Designing a minibinder against a peptidase A2 domain-containing protein

The target is a peptidase A2 domain-containing protein from the Terrabacteria group.

Target sequence: MGTFRQHIEVGSSEAGPFAPVEALVDTGATYTLLPRAVVAPLGVRPREREEFILAGGRMVEREIAIVVVRLDGRTRPTVCVIDDVAPNALLGTVTLEGFGLAVDPVNRRLIPAPKYLA

Starting binder sequence: SEEEERLYEEGQEILRKLFEELGITISELIKYFLEYLEKEGIDPRKPISAEDYYNAMKYVREKVKKRR

The two are predicted to dock like this:
Amino acid sequence: MGTFRQHIEVGSSEAGPFAPVEALVDTGATYTLLPRAVVAPLGVRPREREEFILAGGRMVEREIAIVVVRLDGRTRPTVCVIDDVAPNALLGTVTLEGFGLAVDPVNRRLIPAPKYLA
Amino acid sequence: SEEEERLYEEGQEILRKLFEELGITISELIKYFLEYLEKEGIDPRKPISAEDYYNAMKYVREKVKKRR
């Protein structure tokens, strides 16, 4: 199963302004990752720092923020991790579930998914 | 602090006007913001203080006004 690109818009509040962002959809990523160079000028403020374990076991510390995403005709807040290294954004499963979306791996697109309360 | 919150709020107001009144694009915003950080020797890989954010927004505003 491969990854694919998805256009989204990102802002610090529901009132905007919103930046167009091309994100890689990655079902192996729990959290959406956004480059600091994109979110800092939008006024996104870090909320807290967390430790994460990378593939291979190395630990890193990253900041977590709340951003507003426009996707699939909807505007919703999501948790994201601010990334200082990679230039590309990742769209993670926490965000996709918040939008009620799943990945269709055959057609490499986002599709509606059932929402479960439990 | 109250001063940090005020500086963020003032920077956000400048940002809003940059889009509404001056027609800045996202690409211009990122370009001028990073330009300010470089000029001031601020590491773009680290959190930006409220004061630096506010001053960066003032810099972006001046750059946008001069491009017209």

All structures here are models, and the effects on binding are computed estimates, untested by experiment.

What happens when the binder takes p.Leu34Glu in helix 2 and p.Lys46Glu in a loop? The variant scores far above the starting design and becomes the incumbent, the best design so far, on which further substitutions are made. Before and after, position 34 only grazes target Ala37, and position 46 target Arg36. Replacing a positive charge with a negative one near that arginine plausibly helps, but the pair cannot show which substitution matters more.

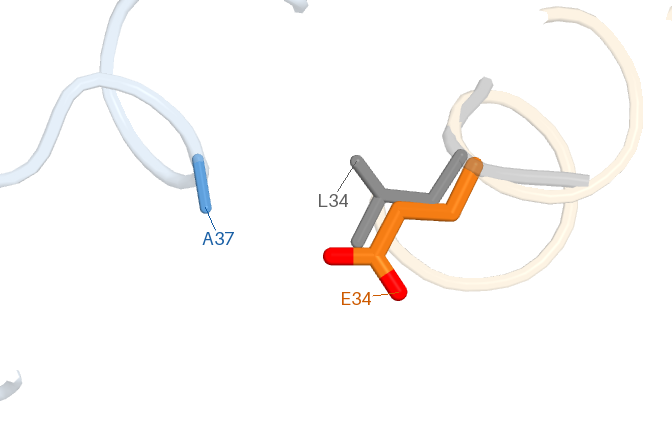
The p.Leu34Glu substitution beside target Ala37, with the old side chain gray, the new one orange and target residues blue. Throughout, dashed lines are the polar contacts of just the one model drawn; some don't hold up in repeat predictions, and the text doesn't count them.

What does p.Ile48Pro do in the same loop? The variant ranks about level with the incumbent, which stays. Ile48 has no consistent contact with the target, whereas proline rests against target Ala40. This small nonpolar contact brings no evident gain.

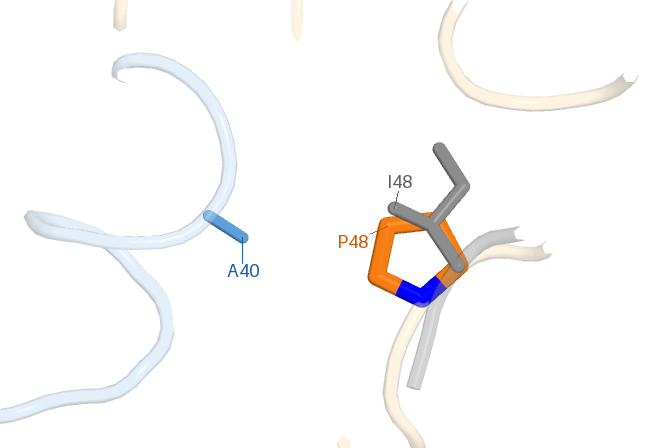
The p.Ile48Pro substitution with target Ala40.

How does p.Gln12Asn in helix 1 fare? It is computed to be unfavorable. Gln12 hydrogen-bonds to target Ser12 and the backbone of target Leu42, while asparagine, one carbon shorter, merely brushes these residues and Gly43. Binder Tyr53 also loses its hydrogen bond and packing with target Pro41. The shorter side chain may lack the reach this site needs.

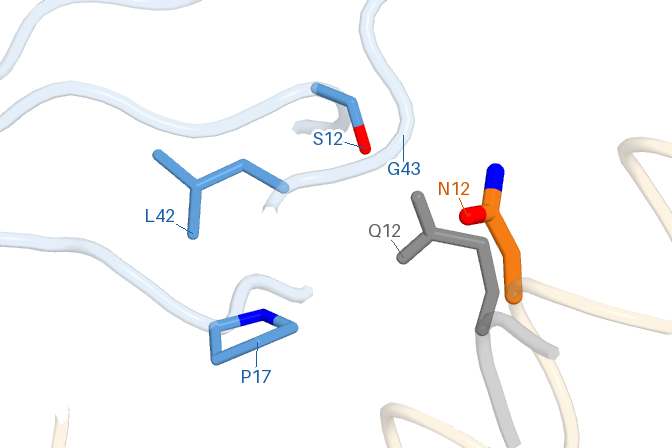
The p.Gln12Asn substitution with target Ser12, Pro17, Leu42 and Gly43.

What is the effect of p.Phe33Ile in helix 2? The variant ranks far worse than the incumbent. Phe33 lies against target Ala40 and Pro41, and with isoleucine the binder cannot be placed reliably on the target. A flat aromatic ring probably covers this patch in a way that a smaller, branched side chain cannot.

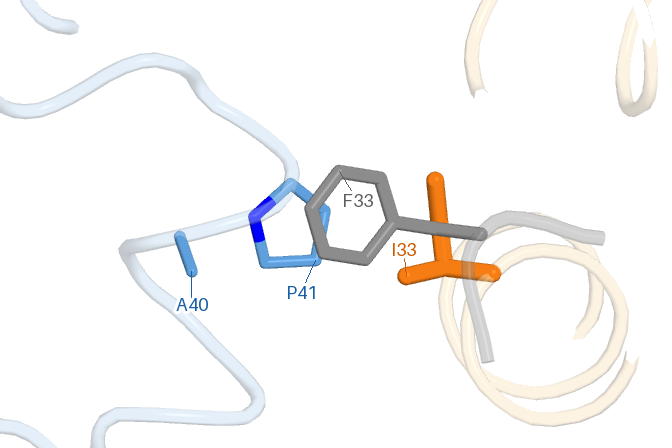
The p.Phe33Ile substitution with target Ala40 and Pro41.

And p.Tyr53Phe in helix 3? This substitution is predicted to diminish binding. Tyr53 hydrogen-bonds to the backbone of target Pro41 and sits against Pro41 and Gly43. Phenylalanine keeps only the Gly43 contact, and binder Ile26 loses target Pro20. The missing hydroxyl seems to be what holds the ring in place.

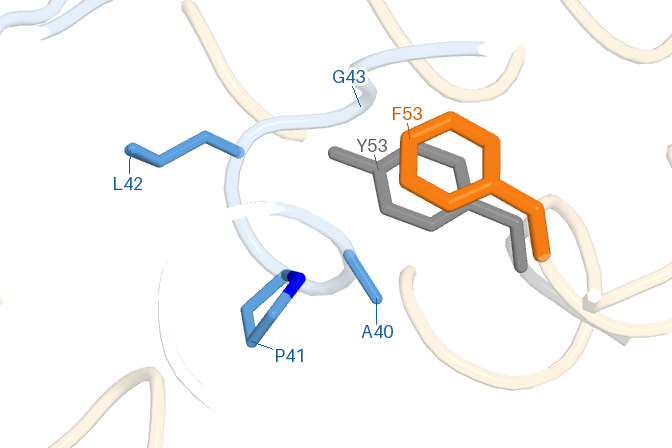
The p.Tyr53Phe substitution with target Ala40, Pro41, Leu42 and Gly43.

What follows from p.Leu15Asn in helix 1? The calculation disfavors it. Leu15 nestles against target Pro17 and Leu42. Asparagine trades these contacts for a hydrogen bond to the backbone of target Pro41, while binder Tyr53 loses its own bond and packing there. A polar amide appears to be a poor exchange for leucine on this hydrophobic surface.

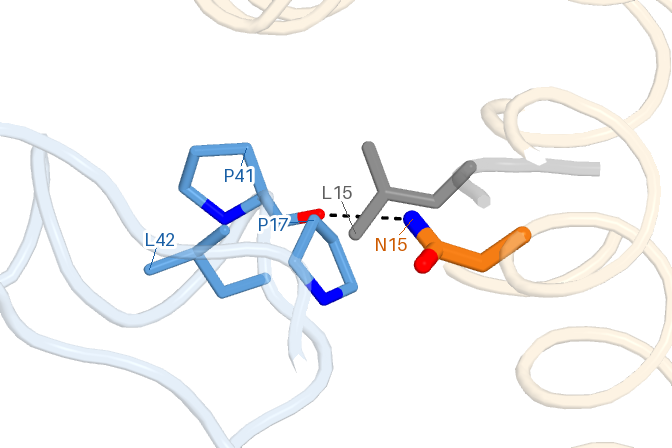
The p.Leu15Asn substitution with target Pro17, Pro41 and Leu42.

How do p.Leu15Phe and p.Phe33Ile behave together? The variant scores far below the incumbent. No dependable binding arrangement emerges, so nothing can be said about what replaces the contacts of Leu15 and Phe33. Since p.Phe33Ile does the same alone, the effect of phenylalanine at 15 remains unknown.

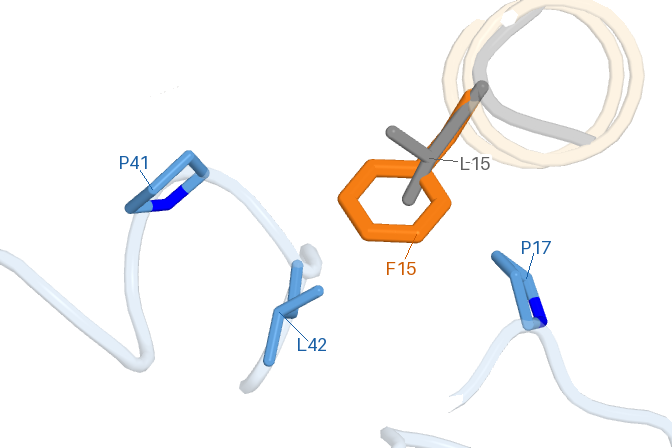
The p.Leu15Phe substitution, with the variant overlaid on the earlier design's pose, beside target Pro17, Pro41 and Leu42.

Where does p.Tyr8Asp in helix 1 rank? It is roughly even with the incumbent and is not kept. Aspartate lies against target Arg45, as tyrosine does. Binder Glu5 loses its salt bridge to that arginine, but the backbone of binder Ile48 gains a hydrogen bond to it, and binder Tyr53 gains one to the backbone of target Gly43. The gains and the loss may cancel.

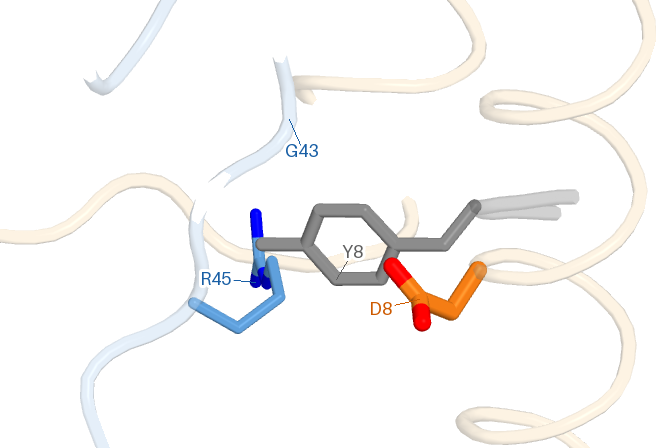
The p.Tyr8Asp substitution with target Gly43 and Arg45.

What comes of pairing p.Leu15Trp with p.Ile26Val in helix 2? The combination is computed to be strongly unfavorable. Tryptophan retains leucine's contacts with target Pro17 and Leu42, while valine keeps target Ala19 but loses Pro20. Binder Tyr53 also gives up its hydrogen bond to target Pro41. Crowding at 15, too little bulk at 26, or both could be responsible.

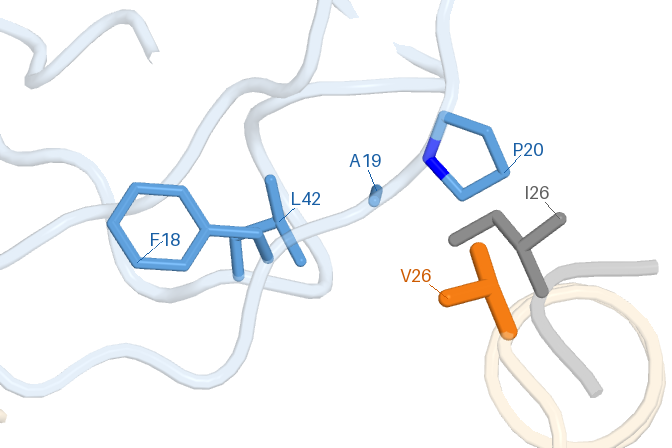
The p.Ile26Val substitution with target Phe18, Ala19, Pro20 and Leu42.

What about p.Glu5Asp in helix 1 with p.Met57Ser in helix 3? This variant ranks much worse. Aspartate preserves the salt bridge to target Arg45, but serine loses methionine's light contact with target Pro41, and binder Tyr53 no longer bonds to or rests on that proline. Met57 may support the tyrosine, although neither substitution is tested alone.

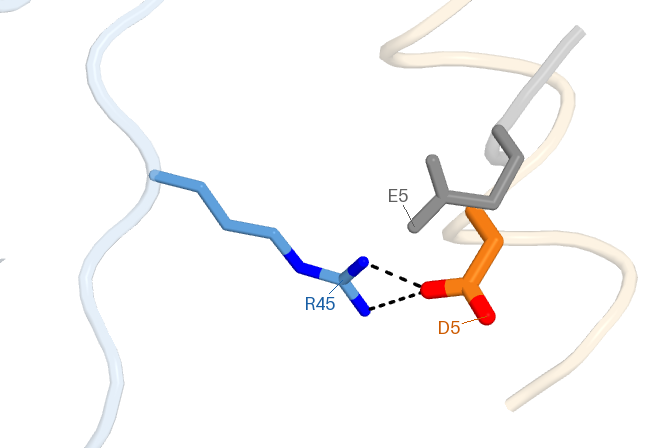
The p.Glu5Asp substitution with target Arg45.

How does the calculation treat p.Leu29Phe in helix 2? It is heavily disfavored. Leu29 sits against target Pro41, and with phenylalanine the model finds no trustworthy placement for the binder. The space beside the proline is probably too tight for an aromatic ring at this position.

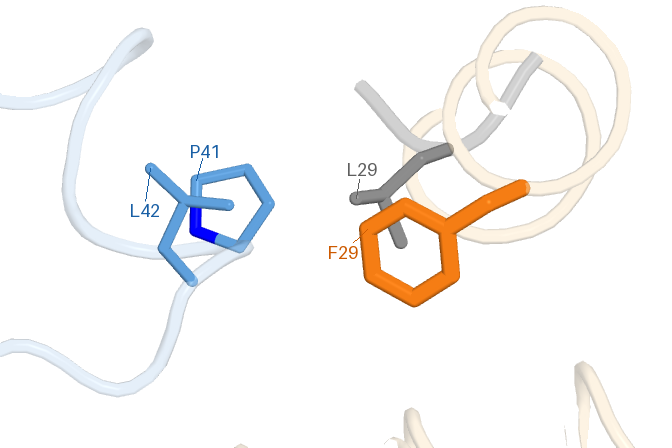
The p.Leu29Phe substitution with target Pro41 and Leu42.

What do p.Pro47His in the loop and p.Tyr53Val do together? They are predicted to diminish binding sharply. Histidine replaces proline's packing against target Pro46 and Glu63 with a hydrogen bond to Glu63, and binder residues 46 and 48 gain contacts with target Arg36. Valine only skims target Ala40, giving up tyrosine's hold on Pro41 and Gly43, and binder Ile26 loses target Pro20. Given the result for p.Tyr53Phe, the missing tyrosine is a likely contributor.

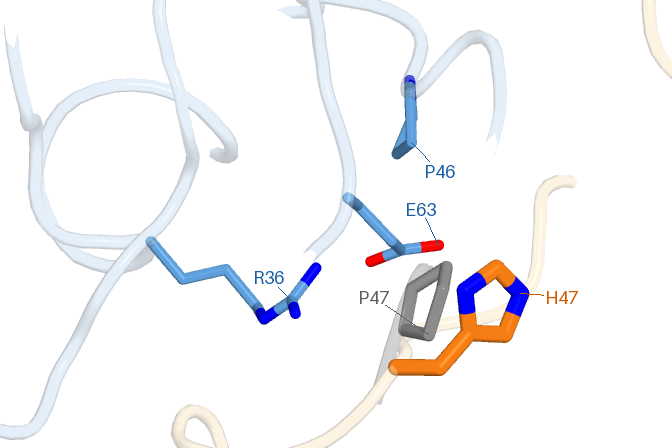
The p.Pro47His substitution with target Arg36, Pro46 and Glu63.

How does p.Ile30Arg in helix 2 fare alongside p.Glu46Leu? The pair scores below the incumbent. Ile30 lightly touches target Ala37 and Pro41, and arginine extends this loose contact to Val38. Leucine stays at the edge of target Arg36 without glutamate's charge. Binder Tyr53 loses its bond and packing with target Pro41, but this variant cannot assign the cost to either substitution.

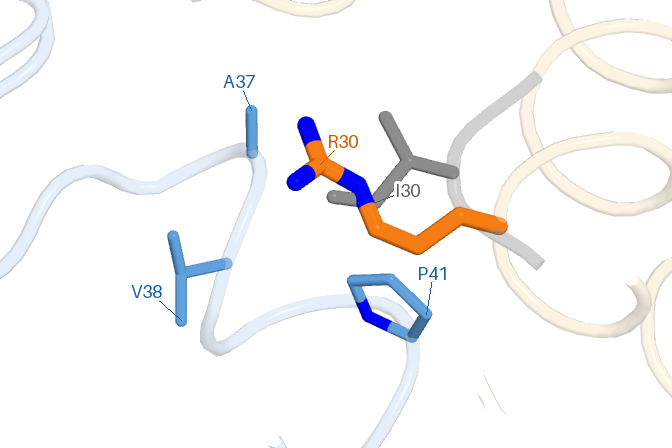
The p.Ile30Arg substitution with target Ala37, Val38 and Pro41.

What does p.Glu46Leu do alone? It ranks far worse than the incumbent. Both side chains make only glancing contact with target Arg36, so direct contacts do not explain the drop. Longer-range attraction between glutamate and arginine could, which would fit the earlier gain on replacing Lys46. The milder loss in the preceding pair hints that Arg30 partly compensates.

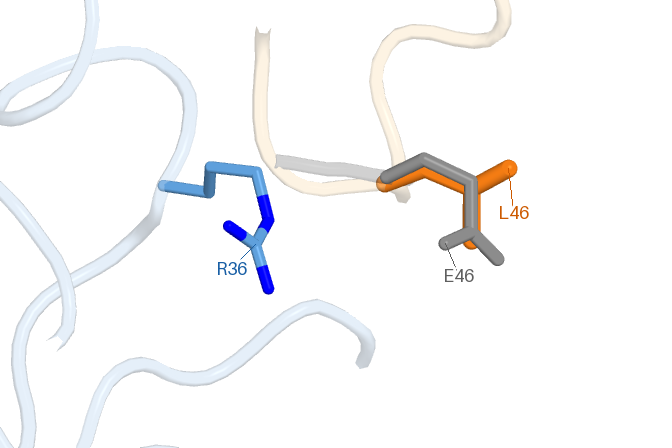
The p.Glu46Leu substitution with target Arg36.

What happens with p.Leu15Val and p.Ile26Val? The calculation disfavors the pair. Val15 keeps target Pro17 but loses Leu42, and Val26 keeps target Ala19 but loses Pro20. Binder Tyr53 gains a hydrogen bond to the backbone of target Gly43, apparently too little to offset the reduced hydrophobic coverage. With valine at 26, valine at 15 costs less than tryptophan does.

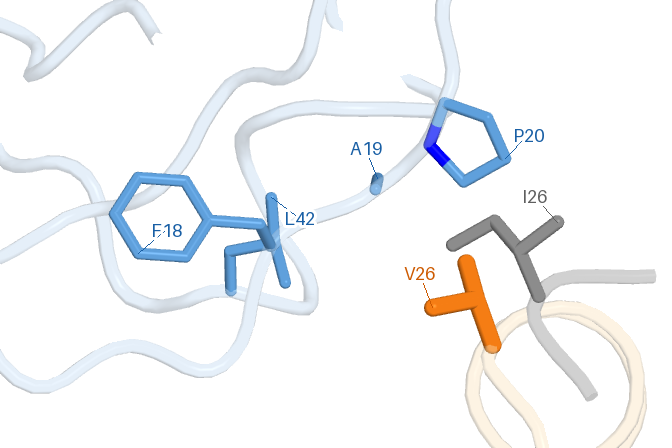
The p.Ile26Val substitution with target Phe18, Ala19, Pro20 and Leu42.

And p.Gln12Met? It is predicted to boost binding, and this variant becomes the incumbent. Methionine gives up glutamine's hydrogen bonds and only brushes target Ser12, Leu42 and Gly43, much as asparagine does, so the contacts do not account for the gain. Those bonds are evidently dispensable, and a long, flexible, nonpolar side chain may suit the neighborhood of Leu42 better than a short polar one.

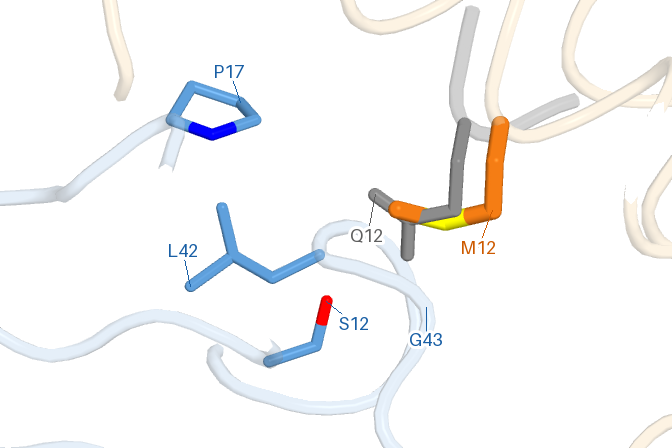
The p.Gln12Met substitution with target Ser12, Pro17, Leu42 and Gly43.

What is the effect of p.Ile30Asn? The variant scores far below the new incumbent. In that design, Ile30 rests against target Val38, whereas asparagine just grazes Ala37 and Pro41. A short polar group probably leaves the valine uncovered, while isoleucine, and perhaps the long stem of arginine, can reach it.

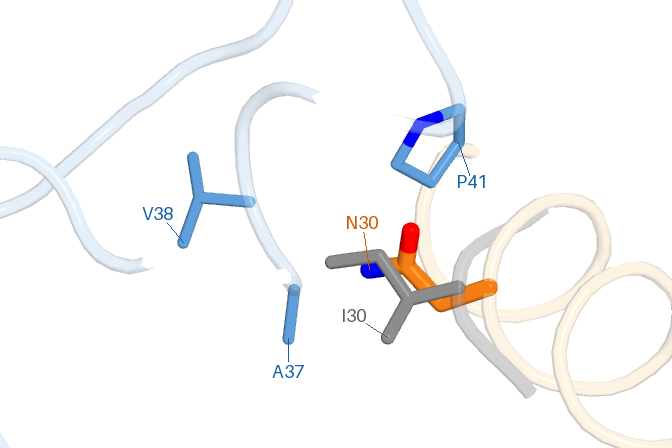
The p.Ile30Asn substitution with target Ala37, Val38 and Pro41.

How do p.Glu5Leu and p.Glu46Leu rank together? They are computed to be highly unfavorable. Leu5 cannot form the salt bridge and makes only faint contact with target Arg45, while Leu46 remains on the fringe of target Arg36. Each arginine loses a nearby negative charge, but p.Glu46Leu is already costly alone, so the share due to position 5 is uncertain.

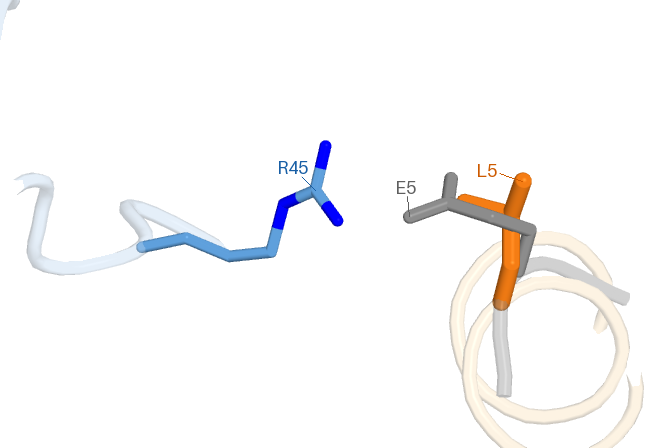
The p.Glu5Leu substitution with target Arg45.

What does p.Ile26Leu do? The calculation favors it, and the variant becomes the incumbent. Ile26 contacts target Ala19, Pro20 and Leu42. Leucine keeps Ala19 and Leu42 and lets go of Pro20, while binder Phe19 gains a contact with Ala19. Losing Pro20 is therefore not necessarily harmful. Leucine retains the bulk that valine lacks, and its shape may fit better and suit the helix more than isoleucine's does.

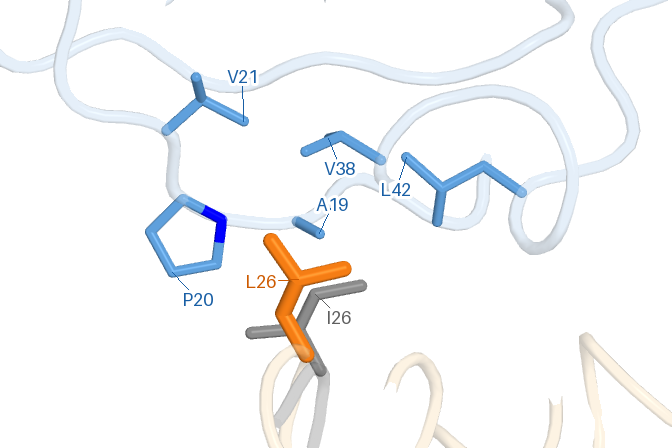
The p.Ile26Leu substitution with target Ala19, Pro20, Val21, Val38 and Leu42.

This last incumbent is the best design overall. It carries p.Gln12Met, p.Ile26Leu, p.Leu34Glu and p.Lys46Glu, ranks far better than the starting design, and has a confidently predicted interface.

Final binder sequence: SEEEERLYEEGMEILRKLFEELGITLSELIKYFEEYLEKEGIDPREPISAEDYYNAMKYVREKVKKRR

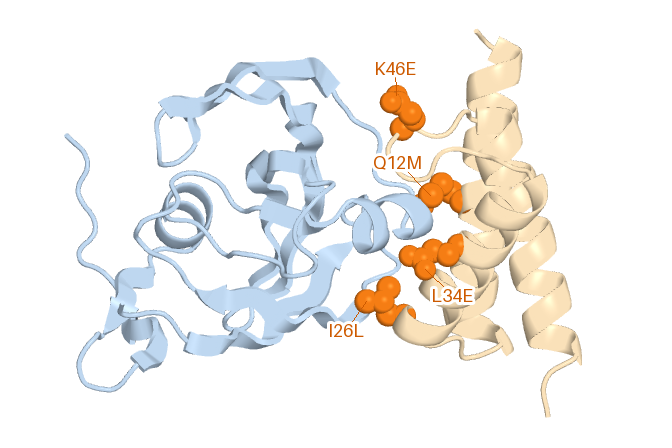
The final complex, with the target pale blue, the binder pale orange and the side chains that differ from the start shown as orange spheres.

What, then, does this target want from a binder? The predictions favor closely fitted hydrophobic side chains over target Pro17, Ala19, Val38, Ala40, Pro41 and Leu42. On the binder, Leu15, Phe19 and Leu26 cover target Leu42 and the stretch from Pro17 to Ala19, Leu29 and Phe33 meet target Pro41, and Ile30 covers target Val38. Position 53 favors tyrosine, which both lies against target Pro41 and Gly43 and hydrogen-bonds to their backbone. Methionine is the best residue tried at 12.

Around this patch, the predictions favor glutamate at binder position 46, near target Arg36. Binder Glu5 pairs with target Arg45, and binder Pro47 rests against target Pro46 and Glu63, though neither is tested alone. Binder positions 8 and 48 tolerate the substitutions tried. The calculation argues against asparagine at binder positions 12, 15 or 30, phenylalanine at 29, isoleucine at 33, leucine at 46, shrinking both 15 and 26 to valine, and removing the hydroxyl of Tyr53.